The target is the Rieske domain-containing protein of a Pseudomonadota bacterium. Its binding site combines short stretches of strand with neighbouring loops, and presents tyrosines, histidines, arginines and exposed backbone.

Target sequence: MNTERLLCALDDLPDGGSRGMLREGLDDRLCVVRQGDDVFVWLNDCPHEHRPMEYRQDRFLSGDGRHIVCYAHSAHFDIRTGRCFAGPCIGQRLTKVPALVANGKVWIPVELPSIFD

The starting design is a helical minibinder of 87 residues: PERFIKLVDEYVEFIAEGDPEMALAVRLGADILLYMKEDGATKEEILNAIEGFVNIYLYEAFKKKLPEFSEEELKKEIFNLLAEALQ

The two are predicted to dock like this:
């Protein structure tokens, strides 16, 4: 059985905001969005051109905080489903990383999903 | 920001009449550019984003309306007007 790993404390995430996590070089591997006690975790890989989505560290959301945005070409994604609803990749989805929020902590699988699965 | 918003409205009216999906995409893309400026994006970051916005959202629709102009002419003119209006 794969074990889970601690990603962060819930309080590390701005409520109504986003944060990059698991940094590799200049980019984070994960896009993490918090809405109250809910946390949504996505691979930081836009399906349009397979590029990181933020234009600046931790900047993954539209100005009103309602959508995940790939800032390269303004693809807009539903935060809860990862589905692109505007931009160059409508109908495509971000790759979900299952997350469990328990006892003020956020847990994810030790092995991250692949965009090719 | 007033000039940029007016320019975007004119563009949507010209290229996206009868196409609510395109109108939404253009307005959302324009909102991102405005937000980046308000969030303190550098001039280079903003100009790169305008170029992507033109290439992905605007060029093909403008080419359809103005077939007599070359790709280079249209992209350059659209880019320059947006960059000046967002300034």
């Amino acid at each position: 059985m794969n074990t889970e790993r601690l990603l962060c404390a819930l309080d590390d995430l701005p409520d109504g905001g986003s944060r990059g996590m698991l940094r590799e070089g200049l980019d984070d591997r994960l896009c993490v969005v918090r809405q109250g006690d809910d946390v949504f975790v996505w691979l930081n890989d836009c399906p349009h051109e397979h590029r990181p989505m933020e234009y600046r560290q931790d900047r993954f959301l539209s100005g009103d905080g309602r959508h995940i945005v790939c800032y390269a070409h303004s693809a807009h994604f539903d935060i809860r489903t990862g589905r692109c609803f505007a931009g160059p990749c409508i109908g495509q989805r971000l790759t979900k990383v299952p997350a469990l929020v328990a006892n003020g902590k956020v847990w994810i699988p030790v092995e991250l999903p692949s965009i090719f699965d | 920001p007033e000039r940029f918003i007016k320019l975007v409205d004119e563009y949507v009216e010209f290229i996206a009449e009868g196409d609510p999906e395109m109108a939404l995409a253009v307005r959302l893309g324009a909102d991102i550019l405005l937000y980046m400026k308000e969030d303190g994006a550098t001039k280079e970051e903003i100009l790169n984003a305008i170029e992507g916005f033109v290439n992905i959202y605007l060029y093909e629709a403008f080419k359809k309306k103005l077939p007599e102009f070359s790709e280079e002419e249209l992209k350059k003119e659209i880019f320059n007007l947006l960059a000046e209006a967002l300034q």

Helices 2 and 3 of the binder, with the loop between them, cover a surface running from the target's Y55, R56 and R59, across Y71 to H76, and on to G87 and P88. Each step is compared with the template, the best design up to that point. All structures and effects described here come from computation, not from experiment.

## Step 1: Y35H

With Y35H in helix 2, the modelled interface deteriorates. Histidine lies against the target's G63 and Y71 as tyrosine does, and even adds a hydrogen bond to Y71. The contacts alone do not explain the loss, though the larger ring may cover this patch better.

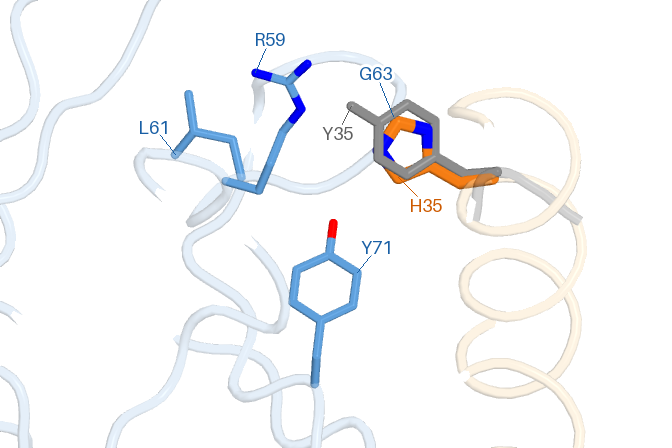
Y35H beside target G63 and Y71, with the old side chain in gray, the new one in orange and target residues in blue. These views use one predicted model apiece and draw its polar contacts as dashes; the text goes by what most predictions agree on, which may be fewer bonds.

## Step 2: D39T

The modelled interface deteriorates sharply with D39T, at the end of helix 2. Aspartate forms a hydrogen bond to the target's Y55 and a salt bridge with R59. The threonine variant cannot be placed reliably on the target, plausibly because a neutral side chain cannot supply that charge pairing.

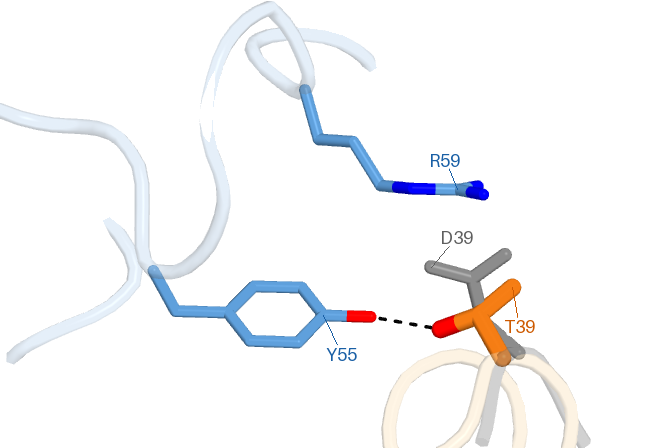
D39T with target Y55 and R59.

## Step 3: I32D

I32D, in helix 2, improves the modelled interface. Isoleucine rests against the target's S62, V69, Y71 and H76, whereas aspartate keeps the Y71 contact and forms hydrogen bonds to S74 and H76. The hydroxyl and imidazole there appear to favor a hydrogen-bonding partner over hydrocarbon. This variant becomes the template.

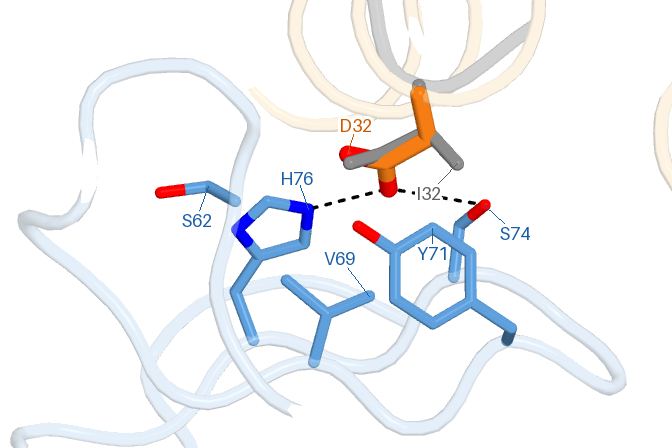
I32D among target V69, Y71, S74 and H76.

## Step 4: Y35A

Y35A makes the modelled interface deteriorate severely. Alanine removes the ring that covers the target's G63 and Y71, and the binder's placement becomes uncertain. Together with the milder loss for histidine, this suggests that position 35 needs a broad aromatic surface.

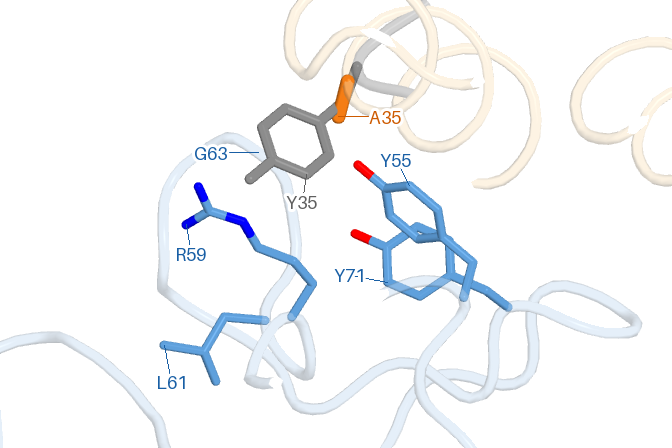
Y35A with target L61, G63 and Y71.

## Step 5: A25G, D39Y, A41Q and I56V

When A25G, D39Y, A41Q and I56V are combined, the modelled interface deteriorates greatly. In the template, binder D39 pairs with target R56 and R59, the loop residue A41 meets target Y55, and I56 meets target H73 and P88, while A25 makes little contact. Losing the aspartate is a likely contributor, given step 2, but no dependable complex emerges and the effects cannot be separated.

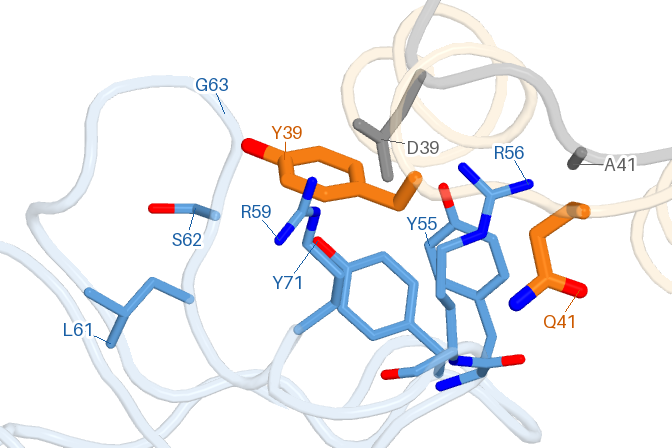
D39Y and A41Q laid onto the template's pose, near target Y55, R56 and R59.

## Step 6: M36F

A large deterioration of the modelled interface follows M36F in helix 2. Methionine fits against the target's Y55 and Y71, while the variant has no well-defined position. A flexible chain can probably adapt to these tyrosines in a way that a rigid phenyl ring cannot.

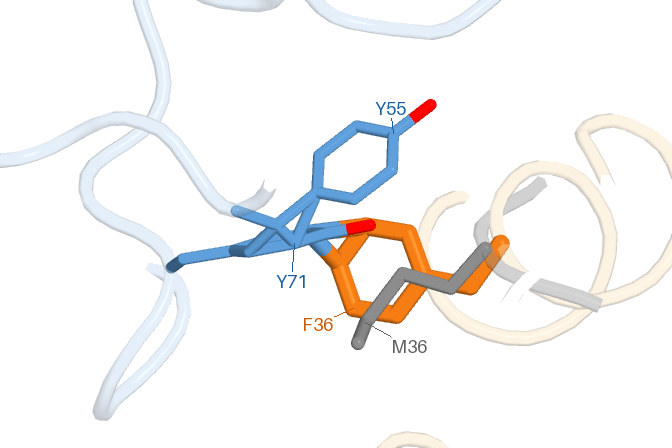
M36F with target Y55 and Y71.

## Step 7: I56S

With I56S in helix 3, the modelled interface improves greatly. Serine retains isoleucine's contacts with the target's H73 and P88 and adds a hydrogen bond to the H73 backbone. Elsewhere, binder L28 reaches target H67, while binder D32 and Y57 each give up a hydrogen bond. A polar residue seems to suit this spot better than a branched hydrocarbon, though the new bond need not be the cause. The template now carries I32D and I56S.

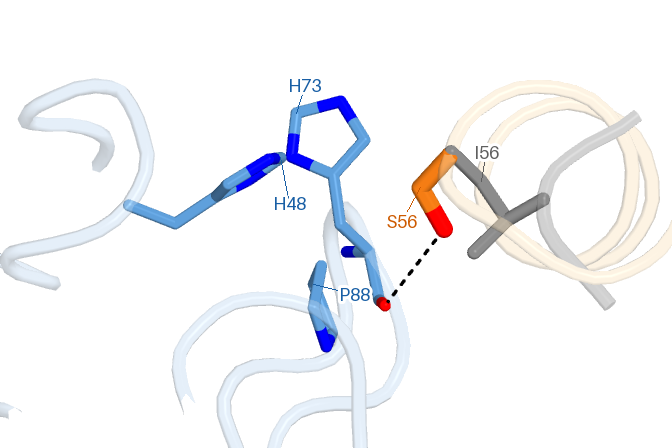
I56S beside target H48, H73 and P88.

## Step 8: E45V

The modelled interface deteriorates steeply with E45V in helix 3. Glutamate's salt bridge to the target's R56 disappears, and valine only grazes target Y55. Binder D39 picks up a bridge to R56, but this apparently cannot replace a second acidic residue facing the arginines.

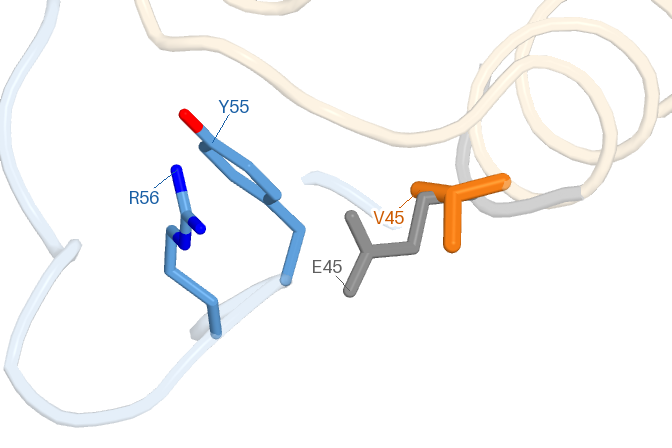
E45V with target Y55 and R56.

## Step 9: A25S

A25S, in helix 2, leaves the modelled interface essentially unchanged. Alanine just brushes the target's A86 and G87, and serine makes a hydrogen bond to the G87 backbone. Meanwhile binder S56 loses its bond to target H73, which may offset the gain. The template stays as it is.

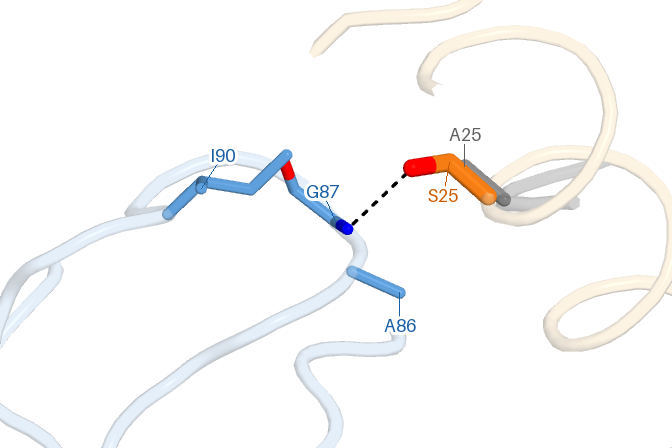
A25S near target A86, G87 and I90.

## Step 10: A25S, G29A, D32S and S56E

Together, A25S, G29A, D32S and S56E cause the modelled interface to deteriorate. Binder S25 bonds to target G87, A29 remains marginal, and E56 lies against target H48 and H73, without serine's backbone bond or P88 contact. Binder S32 keeps the hydrogen bond to target H76 but loses contact with V69 and Y71. That loss may matter, although no mutation is isolated here.

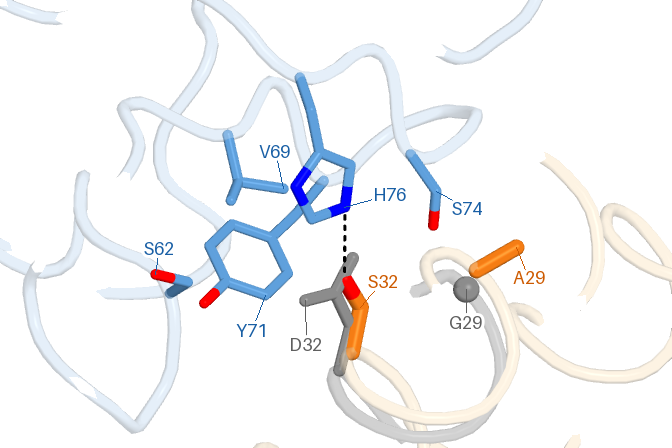
D32S and G29A with target V69, Y71, S74 and H76.

## Step 11: A49T

The modelled interface holds steady with A49T in helix 3. Threonine turns alanine's faint contact with the target's Y71 into a hydrogen bond to its backbone. Such a bond may only repay the cost of taking a hydroxyl out of water, and the template is retained.

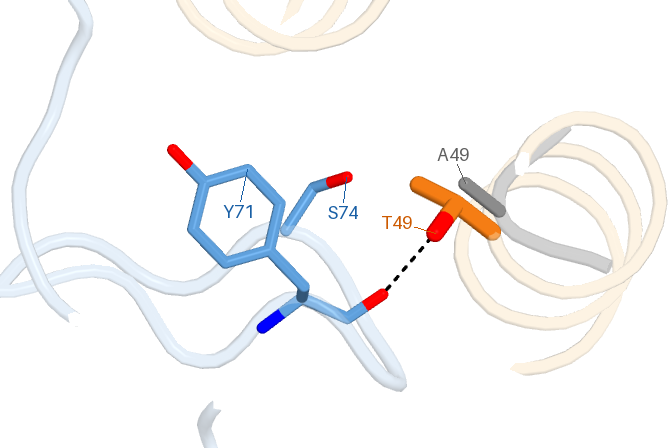
A49T beside target Y71 and S74.

## Step 12: L81T

L81T, in helix 4, makes no appreciable difference to the modelled interface. Neither leucine nor threonine has a lasting contact with the target, which is consistent with that result. The template is unaltered.

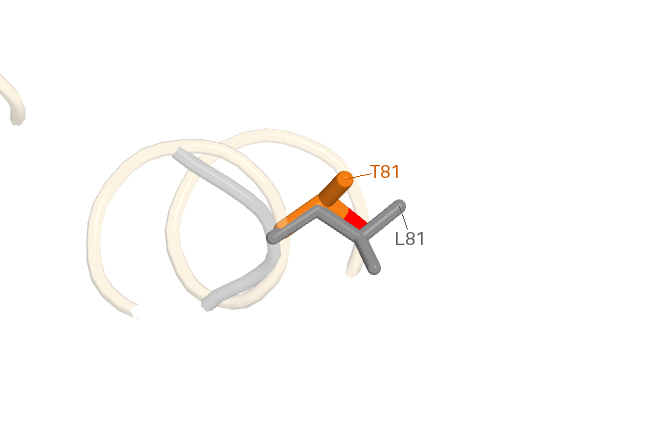
L81T, with no target residue near enough to be drawn.

## Step 13: D39P

With D39P, the modelled interface deteriorates drastically. Proline forfeits the hydrogen bond to the target's Y55 and the salt bridge with R59, and binder L28 and A41 also lose contacts. Proline may distort the helix end, but the similar outcome with threonine points to the missing carboxylate.

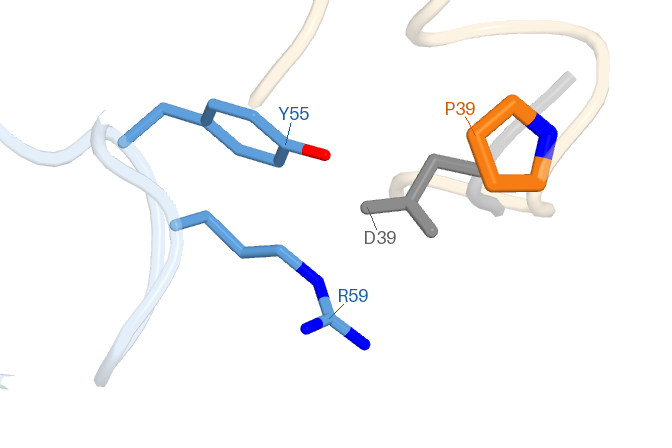
D39P with target Y55 and R59.

## Step 14: A25S, E38K, A49T and L81T

Combining A25S, E38K, A49T and L81T improves the modelled interface. Binder S25 and T49 bond to the backbone of target G87 and Y71 respectively, while K38 and T81 make no persistent contact. Binder D32 regains a bond to target S74, and binder F53 meets target H73, although S56 loses its bond to that histidine.

Three of these mutations are neutral alone and E38K is untested alone, so small gains may be adding up, but none can take the credit. All four enter the template.

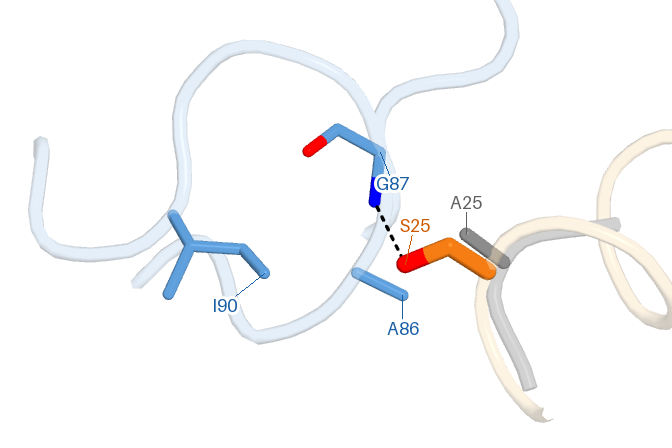
A25S with target A86, G87 and I90.

## Step 15: S56E

After S56E, the modelled interface is about the same. Glutamate keeps the contacts with the target's H73 and P88 and adds a hydrogen bond to H48, but also approaches the like charge of target E49. Attraction and repulsion may cancel, and serine remains in the template.

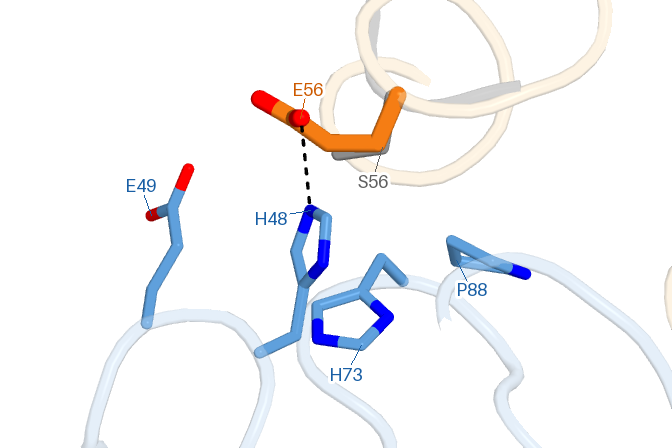
S56E among target H48, E49, H73 and P88.

## Step 16: S25M, D32M, G40Q and G52T

The set S25M, D32M, G40Q and G52T makes the modelled interface deteriorate heavily. The methionines still touch the target, but the hydrogen bonds to its G87, S74 and H76 vanish, as does the bond from binder T49 to target Y71. Binder Q40 preserves the backbone bond to target R56, and T52 sits more firmly against target A72 and H73. Added bulk seems a poor exchange for the polar contacts, though individual effects are unresolved.

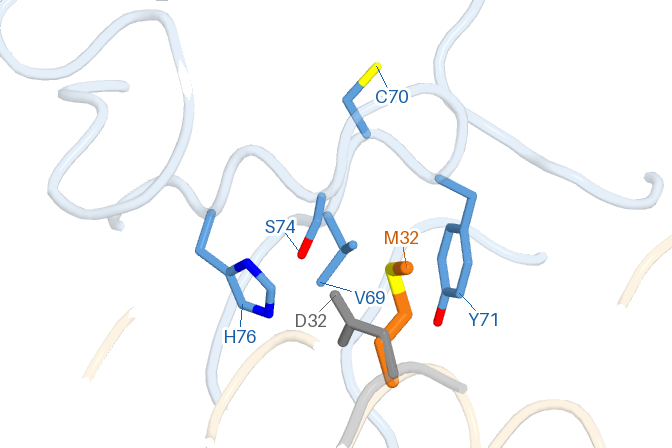
D32M with target V69, Y71, S74 and H76.

## What the target asks of a binder

The best design is the template from step 14, carrying A25S, I32D, E38K, A49T, I56S and L81T. Its modelled interface is far better than that of the start and is predicted with confidence.

Its sequence: PERFIKLVDEYVEFIAEGDPEMALSVRLGADDLLYMKKDGATKEEILNTIEGFVNSYLYEAFKKKLPEFSEEELKKEIFNTLAEALQ

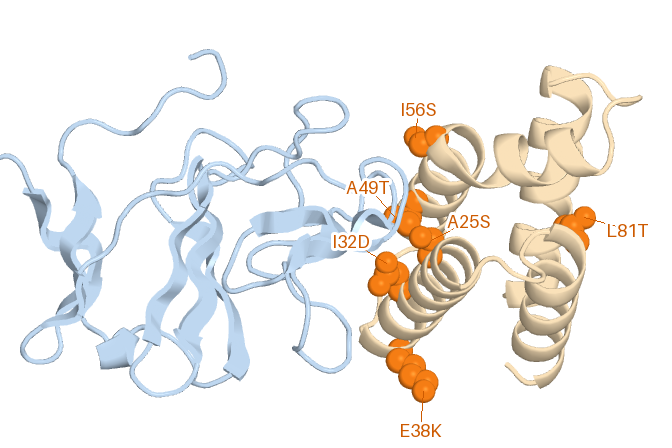
The whole complex, with the target in pale blue, the binder in pale orange and side chains that differ from the start as orange spheres.

The predictions favor acidic residues at binder positions 39 and 45, facing the target's R59 and R56. Against the neighbouring target tyrosines, Y55 and Y71, they favor a flexible methionine at 36, with a tyrosine ring at 35 covering Y71 and G63. Binder L24, L28, F53 and Y57 extend the packing, although no step tests them.

Near the target's histidines, the models prefer polar side chains: aspartate at 32 for S74 and H76, and serine at 56 beside H73, where glutamate does about as well. Hydroxyls at 25 and 49 can reach the target backbone, but accompany an improvement only in combination with other mutations.

The changes predicted to be harmful are removing the acid at 39 or 45, shrinking the ring at 35, putting phenylalanine at 36, and placing a hydrophobic residue such as isoleucine at 32 or 56.